A flavodoxin-like surface poses an awkward chemical problem. On this flavodoxin-like domain-containing protein from Pseudomonadota, loops rich in threonine and glycine lie beside helices that mix leucines with acidic side chains. A binder has to satisfy polar groups, cover greasy patches and accommodate charge all at once.

The target sequence: MKLAILVGTMTGTAQLCAQEIELALDGDGVQVETLMMDKLHPSVFARRERVYLICTSTYGQGDVPDNAKAFYQALCSERPGLGGVRYGVFGLGDRTYVETFNFGGKRFDDILSELGAERIGERYTHDASSGTLPEELAVEWARKWLEKVRERLSQPA

The starting binder, a 64-residue minibinder: QLRLPENWKDFSREERRQILKAIREFRREAMYANGGRVPPPFYDYGPSSPSQVQDFAYYFSLLR

Computed backbone of the complex, before any changes:
């Protein structure tokens, strides 16, 4: 199984989460690669045999991080067909921003699903006001999410 | 700014685990010292970009 973690971050917390997930999941028949969104174009999804994990923070008034903006905007403007693409979302946010909580992950979820990709499982929505570190919770979530991925891949398309 | 060095993949799995653990422990201490919230240079969300960012190079230097 191949997994690509696509990272949107301003200060590196989403990158920390992605590295914790990679280290925990990589090996034993799973190949994990972490890619920073500032180097990506929507053609990253061309490989349908790979599963994707969107790992991103939220900035501004619910915006994607600066390093994710070109990638996100290309998805919205070029609108490639993403049928057969499967993904999950690990999002960072803060509930003190009530109207835009976790919108970074939500925006990717919305555009990917609109373009025909299938989300596996629910979005993870970390709350910075909860007194928890997202990198401490990321591995347990990712292992449960991987179980859902394995169940989905065992089914007919 | 918080970024992994270009040679991050050259570290062994155990070395990477130790670096990530050190960062996590530092961030936990900073969070507790700041009323249960990670202070601005160590968090990755909010209405504007923070003026300071985490520096993985600092944590990397502690292993040498």
């Amino acid at each position: 199984m191949k997994l690509a973690i696509l990272v949107g971050t301003m200060t590196g917390t989403a990158q920390l989460c992605a590295q914790e997930i990679e280290l925990a999941l990589d090996g034993d028949g799973v190949q994990v690669e972490t890619l920073m969104m500032d180097k990506l174009h929507p053609s990253v999804f061309a490989r349908r045999e790979r599963v994707y994990l969107i790992c991103t923070s939220t900035y501004g008034q619910g915006d994607v991080p600066d390093n994710a903006k070109a990638f996100y905007q290309a998805l919205c403007s070029e609108r490639p067909g993403l049928g057969g693409v499967r993904y999950g979302v690990f999002g960072l946010g803060d509930r003190t921003y009530v109207e835009t909580f976790n919108f970074g992950g939500k925006r990717f979820d919305d555009i990917l699903s609109e373009l025909g990709a299938e989300r596996i499982g629910e979005r993870y929505t970390h709350d910075a006001s909860s007194g928890t570190l997202p990198e401490e919770l990321a591995v347990e979530w990712a292992r449960k999410w991987l179980e859902k991925v394995r169940e989905r891949l065992s089914q007919p398309a | 700014q918080l970024r992994l060095p270009e040679n991050w993949k050259d570290f062994s799995r155990e070395e990477r685990r130790q670096i990530l653990k050190a960062i996590r422990e530092f961030r936990r201490e900073a969070m507790y010292a700041n009323g249960g919230r990670v202070p601005p240079p160590f968090y990755d969300y909010g209405p504007s970009s923070p003026s300071q960012v985490q520096d993985f190079a600092y944590y990397f230097s502690l292993l040498r």

Every structure here, and every effect on binding, is a computer prediction rather than a measurement. Each design mutates the parent sequence, meaning the best one so far.

The first design changes the loop between the binder's helices: tyrosine 43 to arginine, glycine 46 to valine and proline 47 to lysine. When these mutations are modeled, the complex is stabilized. The old residues made backbone hydrogen bonds to target Thr11, Tyr59 and Gly60 and packed against target Tyr97. The binder shifts and their replacements find no lasting partners, so the contacts don't explain the gain. All three mutations carry forward.

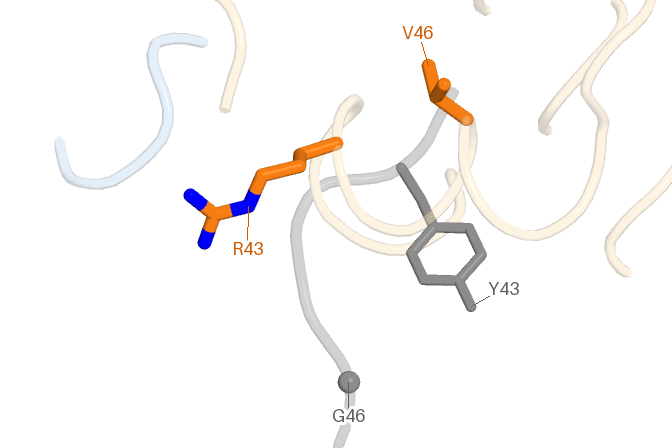
Tyrosine 43 to arginine and glycine 46 to valine, with the old binder overlaid on the new pose; in close-ups, old side chains are gray, new ones orange and any target residues blue. Each close-up shows one of several predicted models, with close polar atoms joined by dashes; the text counts only contacts that most of the models share.

Next come phenylalanine 11 to tyrosine and proline 41 to alanine, both in loops, and valine 53 to lysine in the second helix. This variant's predicted affinity decreases. None of the old residues held the target, and only Ala41 now grazes it, at Thr11. The cost may be indirect, since the binder moves and its Arg37 loses a salt bridge to target Asp94.

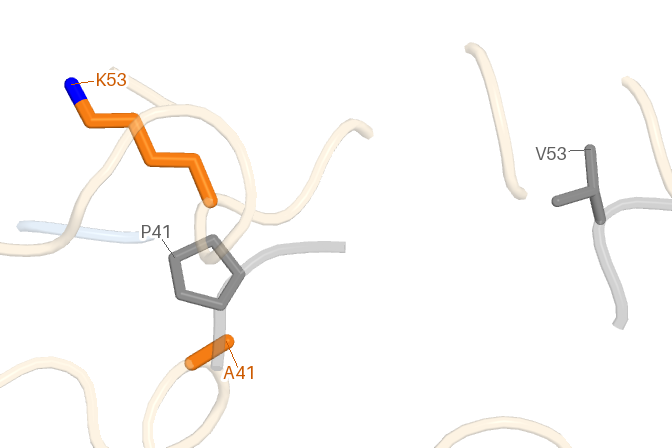
Proline 41 to alanine and valine 53 to lysine, with no target residue close enough to draw.

For arginine 16 to glutamine in the first helix, serine 48 to glycine in the loop and proline 50 to aspartate in the second helix, the computed outlook is likely negative. Position 16 trades a salt bridge with target Glu22 for packing against target Leu23, Gly48 gains a backbone hydrogen bond to target Tyr59, and Asp50 stays unengaged. This mixed exchange identifies no culprit.

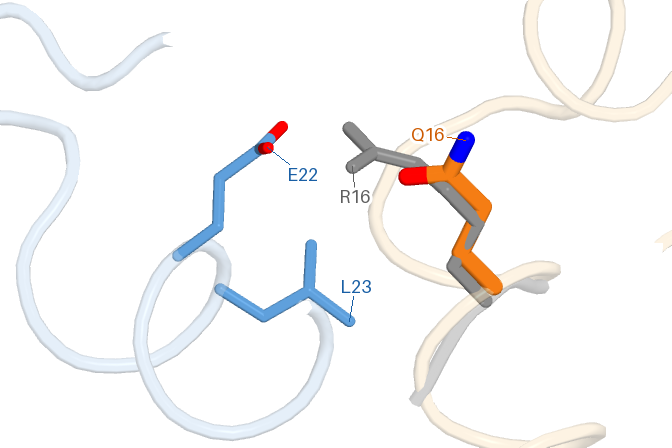
Arginine 16 to glutamine, with target Glu22 and Leu23.

Think of arginine 13 to isoleucine and arginine 27 to lysine in the first helix, plus glycine 36 to glutamine just beyond it, as a large predicted downgrade. Ile13 cannot keep arginine's salt bridge to target Asp26 and merely brushes target Leu23. Lys27 preserves the bridge to target Glu135 and hydrogen-bonds to target Thr13, but leaves target Leu16. Gln36 makes no lasting contact. Lost charge pairing at position 13 plausibly contributes.

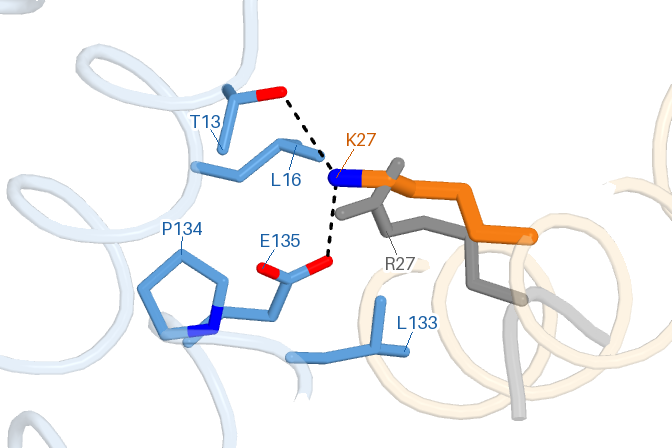
Arginine 27 to lysine, with target Thr13, Leu16, Leu133, Pro134 and Glu135.

Owing to tryptophan 8 to phenylalanine, methionine 31 to valine and arginine 37 to proline, the modeled complex weakens. Phe8, in the opening loop, still packs on target Gln19 but lacks tryptophan's hydrogen bond donor. In the first helix, the shorter Val31 only skims the patch from target Gly131 to Leu133 that methionine covered. Pro37, in the following loop, gives up the bridge to target Asp94. Which loss matters is unclear.

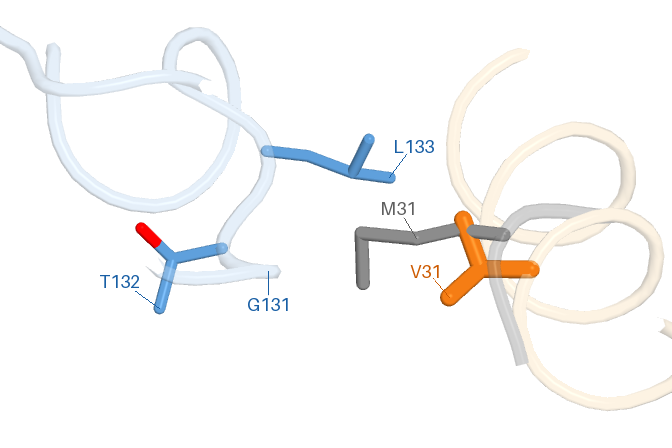
Methionine 31 to valine, with target Gly131, Thr132 and Leu133.

Glutamine 1 to methionine and leucine 4 to glutamate in the opening loop, with arginine 24 to glutamine in the first helix, appear to impair predicted binding. Position 1 leaves target Thr11, position 4 stops packing on target Gln15 and Gln19, and neutral Gln24 loses the salt bridge to target Glu20. Removing a positive charge and adding a negative one probably suits this acidic surface poorly.

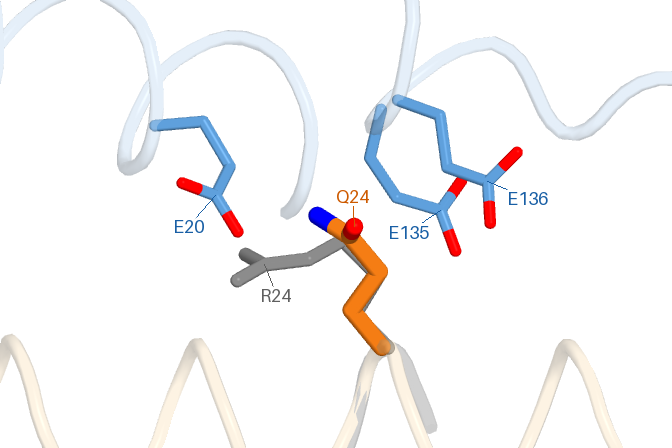
Arginine 24 to glutamine, with target Glu20, Glu135 and Glu136.

When tryptophan 8 to phenylalanine and lysine 9 to aspartate in the opening loop are modeled alongside glutamine 18 to glutamate and alanine 22 to leucine in the first helix, the complex is destabilized. Phe8 again drops the hydrogen bond to target Gln19, which Asp9 only grazes, and the helix mutations make no lasting contact. The added negative charge may be unwelcome.

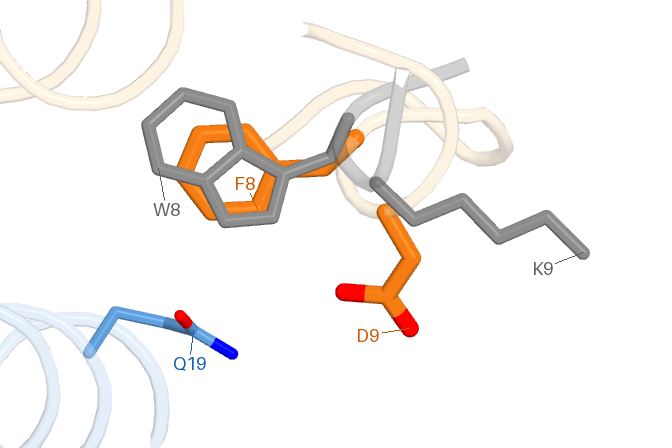
Tryptophan 8 to phenylalanine and lysine 9 to aspartate, with target Gln19.

With arginine 27 to leucine, arginine 28 to valine and glycine 36 to tyrosine, predicted affinity falls sharply, and no reliable binding mode emerges. The parent's two helix arginines pair with target Glu135 and Glu136, which hydrocarbon side chains cannot do. Tyrosine may also crowd the loop where Gly36 skims target Ala128 and Gly131.

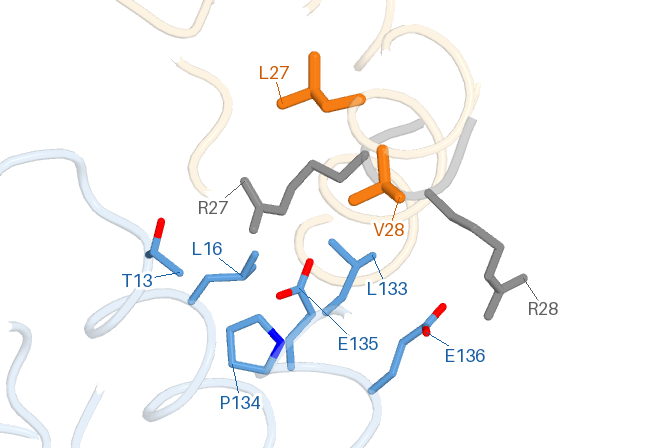
Arginine 27 to leucine and arginine 28 to valine, overlaid on the earlier pose, with target Thr13, Leu16 and Leu133 through Glu136.

For arginine 13 to glutamate, arginine 16 to methionine and glycine 36 to aspartate, the computed outlook is strongly negative. The binder's placement becomes uncertain. Its arginines had bridged to target Asp26 and Glu22, and a glutamate at position 13 would be expected to repel those acids.

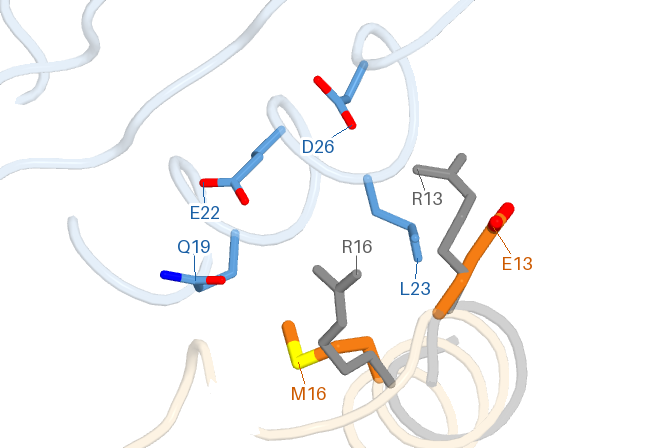
Arginine 13 to glutamate and arginine 16 to methionine, with target Gln19, Glu22, Leu23 and Asp26.

Consider leucine 2 to glutamate, arginine 13 to phenylalanine, arginine 16 to isoleucine and isoleucine 23 to glutamate a severe predicted downgrade. No trustworthy pose remains. Binder Leu2 in the opening loop and Ile23 in the first helix both covered target Leu16, a greasy partner ill suited to carboxylates. The arginines that paired with target Asp26 and Glu22 disappear too.

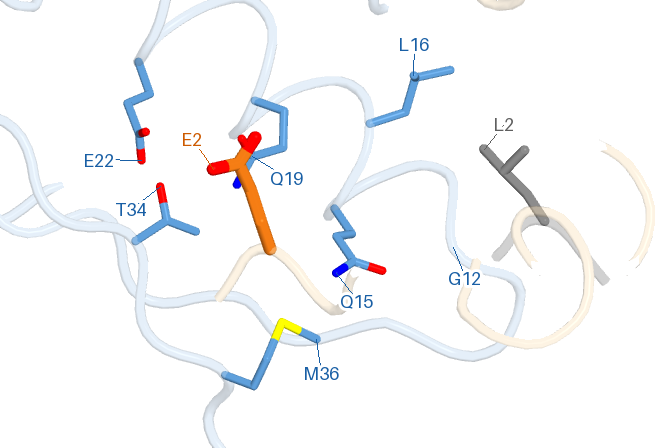
Leucine 2 to glutamate, overlaid on the earlier pose, with target residues including Gly12, Gln15 and Leu16.

Owing to arginine 16 to lysine, arginine 27 to glycine and glycine 36 to alanine, the modeled complex weakens greatly, leaving no dependable pose. Lys16 keeps its charge, but Gly27 has no side chain to reach target Leu16, Leu133 or Glu135, and glycine tends to loosen helices. Even alanine might also disturb the loop at position 36.

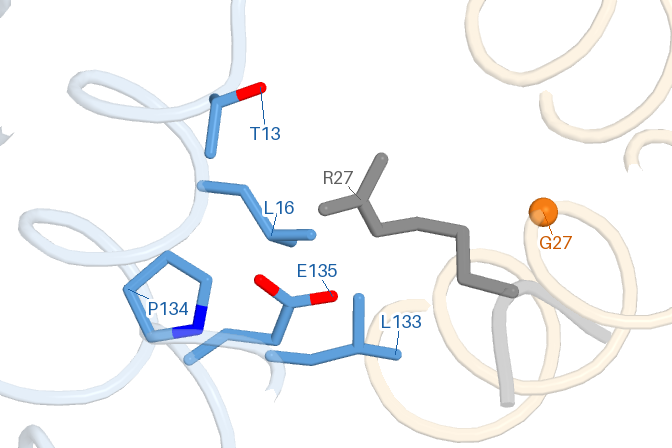
Arginine 27 to glycine, with target Thr13, Leu16, Leu133, Pro134 and Glu135.

Methionine 31 to valine and tyrosine 32 to glutamate in the first helix, with tyrosine 45 to threonine in the loop, appear to improve predicted binding. Val31 narrows its packing to target Leu133, Glu32 stays unengaged, and Thr45 gains a backbone hydrogen bond to target Gly60. As the binder shifts, its Val38 settles on target Gly131 and Leu133, and its Arg27 hydrogen-bonds to target Thr13. This reseating may outweigh binder Arg37's lost bridge to target Asp94. The design becomes the parent sequence.

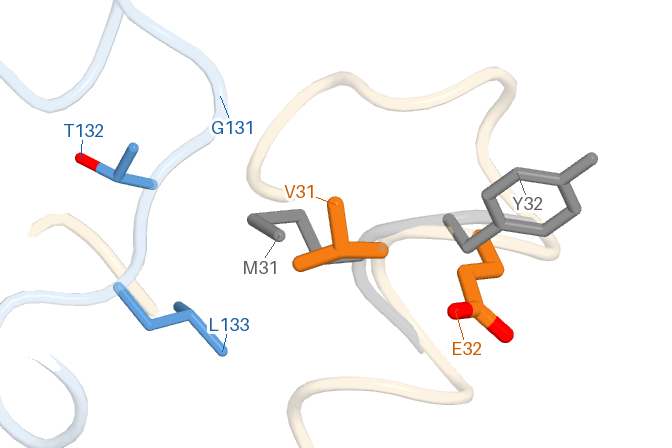
Methionine 31 to valine and tyrosine 32 to glutamate, with target Gly131, Thr132 and Leu133.

When the loop mutations glutamine 1 to proline, threonine 45 to asparagine and lysine 47 to proline are modeled, the complex is essentially unaffected. Pro1 rests more fully on target Thr11, and Asn45 keeps the backbone bond to target Gly60. Pro47 retains lysine's packing on target Met10 and Tyr59 without its salt bridge to target Asp66, suggesting that bridge is dispensable. The parent sequence stays.

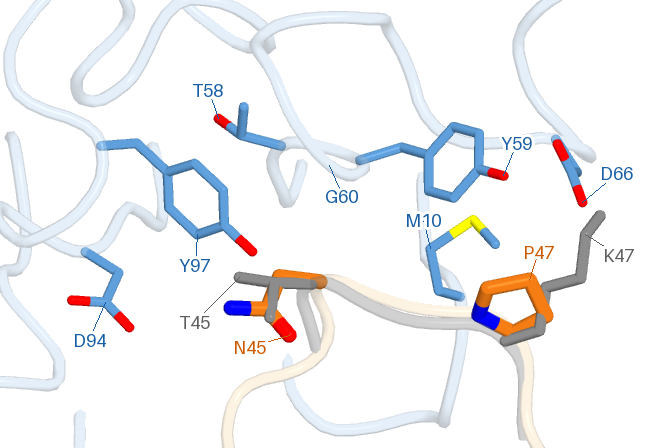
Threonine 45 to asparagine and lysine 47 to proline, with target residues including Met10, Tyr59, Gly60 and Asp66.

With leucine 4 to valine, tryptophan 8 to phenylalanine, arginine 16 to glutamine and lysine 47 to proline, predicted affinity increases. Val4 adds target Leu16 to its packing partners, while Phe8 and Pro47 keep their packing and shed polar contacts. Gln16 moves onto target Leu23, and binder Arg13 takes over the bridge to target Glu22. Phe8 and Gln16 both featured in weaker designs, so context seems to matter. All four mutations carry forward.

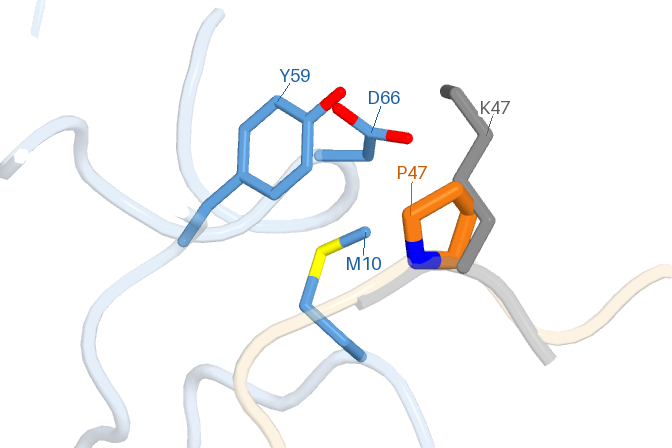
Lysine 47 to proline, with target Met10, Tyr59 and Asp66.

For phenylalanine 42 to alanine and serine 49 to glutamate in the loop, plus glutamine 54 to valine in the second helix, the computed outlook is likely negative. Ala42 keeps the backbone hydrogen bond to target Thr13, and the other positions stay off the target. The contacts offer no explanation, though the lost ring might have braced the loop.

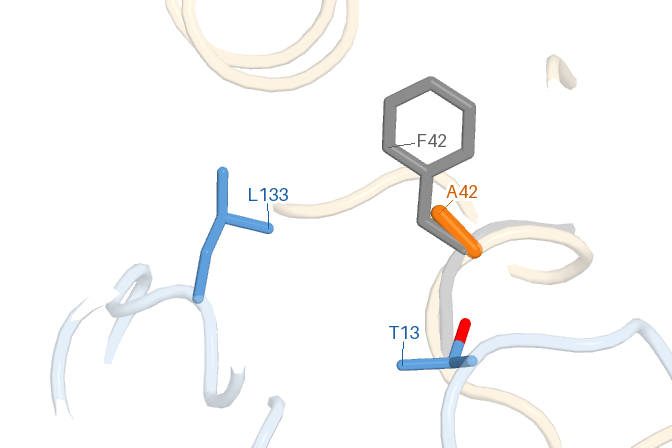
Phenylalanine 42 to alanine, with target Thr13 and Leu133.

Think of phenylalanine 8 to leucine, arginine 27 to phenylalanine, aspartate 44 to leucine and threonine 45 to methionine as a major predicted downgrade. The binder finds no convincing pose. In the parent, its Asp44 hydrogen-bonds to target Thr9, Thr11 and Ser57 and to the backbone of target Met10, Thr11, Thr13 and Ala14. Such loops typically cradle a flavin's phosphate, which a carboxylate can mimic and leucine cannot. Phe27 also forfeits the bridge to target Glu135.

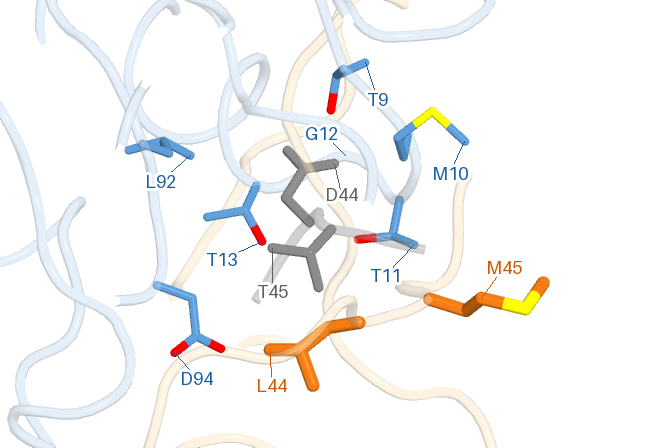
Aspartate 44 to leucine and threonine 45 to methionine, overlaid on the earlier pose, with target Thr9 through Thr13, Leu92 and Asp94.

Owing to arginine 17 to lysine, leucine 20 to isoleucine, arginine 24 to histidine and aspartate 44 to glycine, the modeled complex weakens greatly. The helix mutations stay engaged: Lys17 packs on target Leu23, Ile20 adds target Leu16, and His24 replaces the salt bridge to target Glu20 with a hydrogen bond. Gly44, however, only brushes target Thr11 and Thr13, making the vanished aspartate network the likeliest cause.

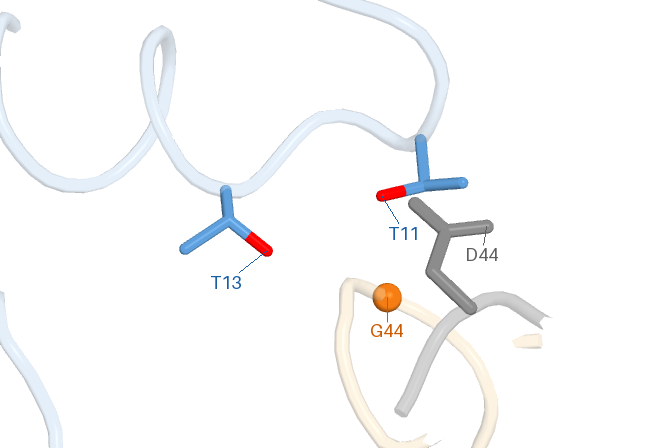
Aspartate 44 to glycine, with the old binder overlaid on the new pose, beside target Thr11 and Thr13.

Valine 4 to leucine, phenylalanine 42 to alanine and serine 48 to glycine appear to impair predicted binding severely. Leu4 keeps valine's partners, but Ala42 loses the backbone bond to target Thr13, and Gly48 loses a light touch on target Thr11. Smaller residues may leave the loop around binder Asp44 too flexible.

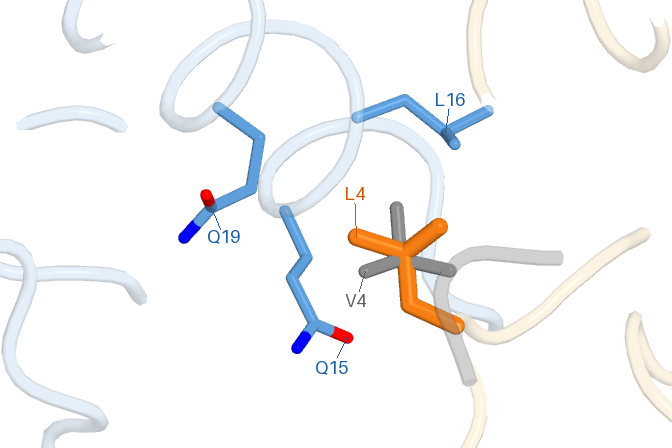
Valine 4 to leucine, with target Gln15, Leu16 and Gln19.

The best design is therefore the one that introduces Val4, Phe8, Gln16 and Pro47 together, retaining Val31, Glu32, Arg43, Val46 and Thr45 from earlier parents. Its predicted interface is confident and far better than the starting one.

Its sequence: QLRVPENFKDFSREEQRQILKAIREFRREAVEANGGRVPPPFRDTVPSSPSQVQDFAYYFSLLR

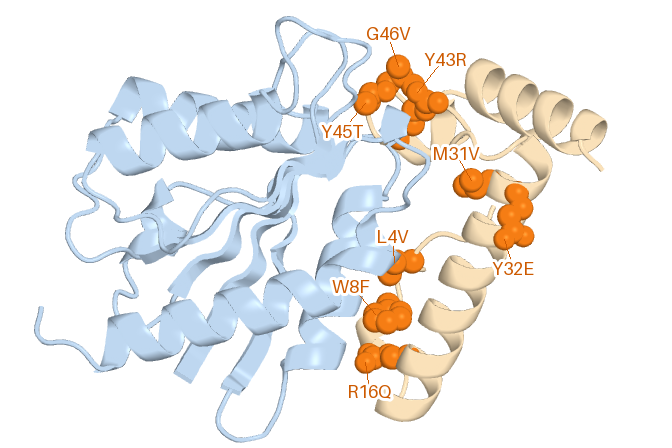
The final complex, with the target pale blue, the binder pale orange and side chains that differ from the start as orange spheres.

The predictions favor a binder that places a carboxylate, Asp44, among the target's threonine loops, supported by backbone hydrogen bonds from binder Pro41, Phe42 and Thr45. They favor arginines at binder positions 13, 24, 27 and 28, facing target Glu22 and Asp26, Glu20, Glu135 and Glu136 respectively, with another at 43 for target Asp94. Between these charges they favor hydrophobic packing: binder Val4 and Ile23 on target Leu16, Leu20 on target Leu23, and Val31 and Val38 on target Leu133.

They disfavor adding acids near the target's acidic helix, trimming binder Phe42, and replacing binder Arg13, Arg27, Gly36 or Asp44. Since the mutations always come in groups, these preferences remain inferences about any single position.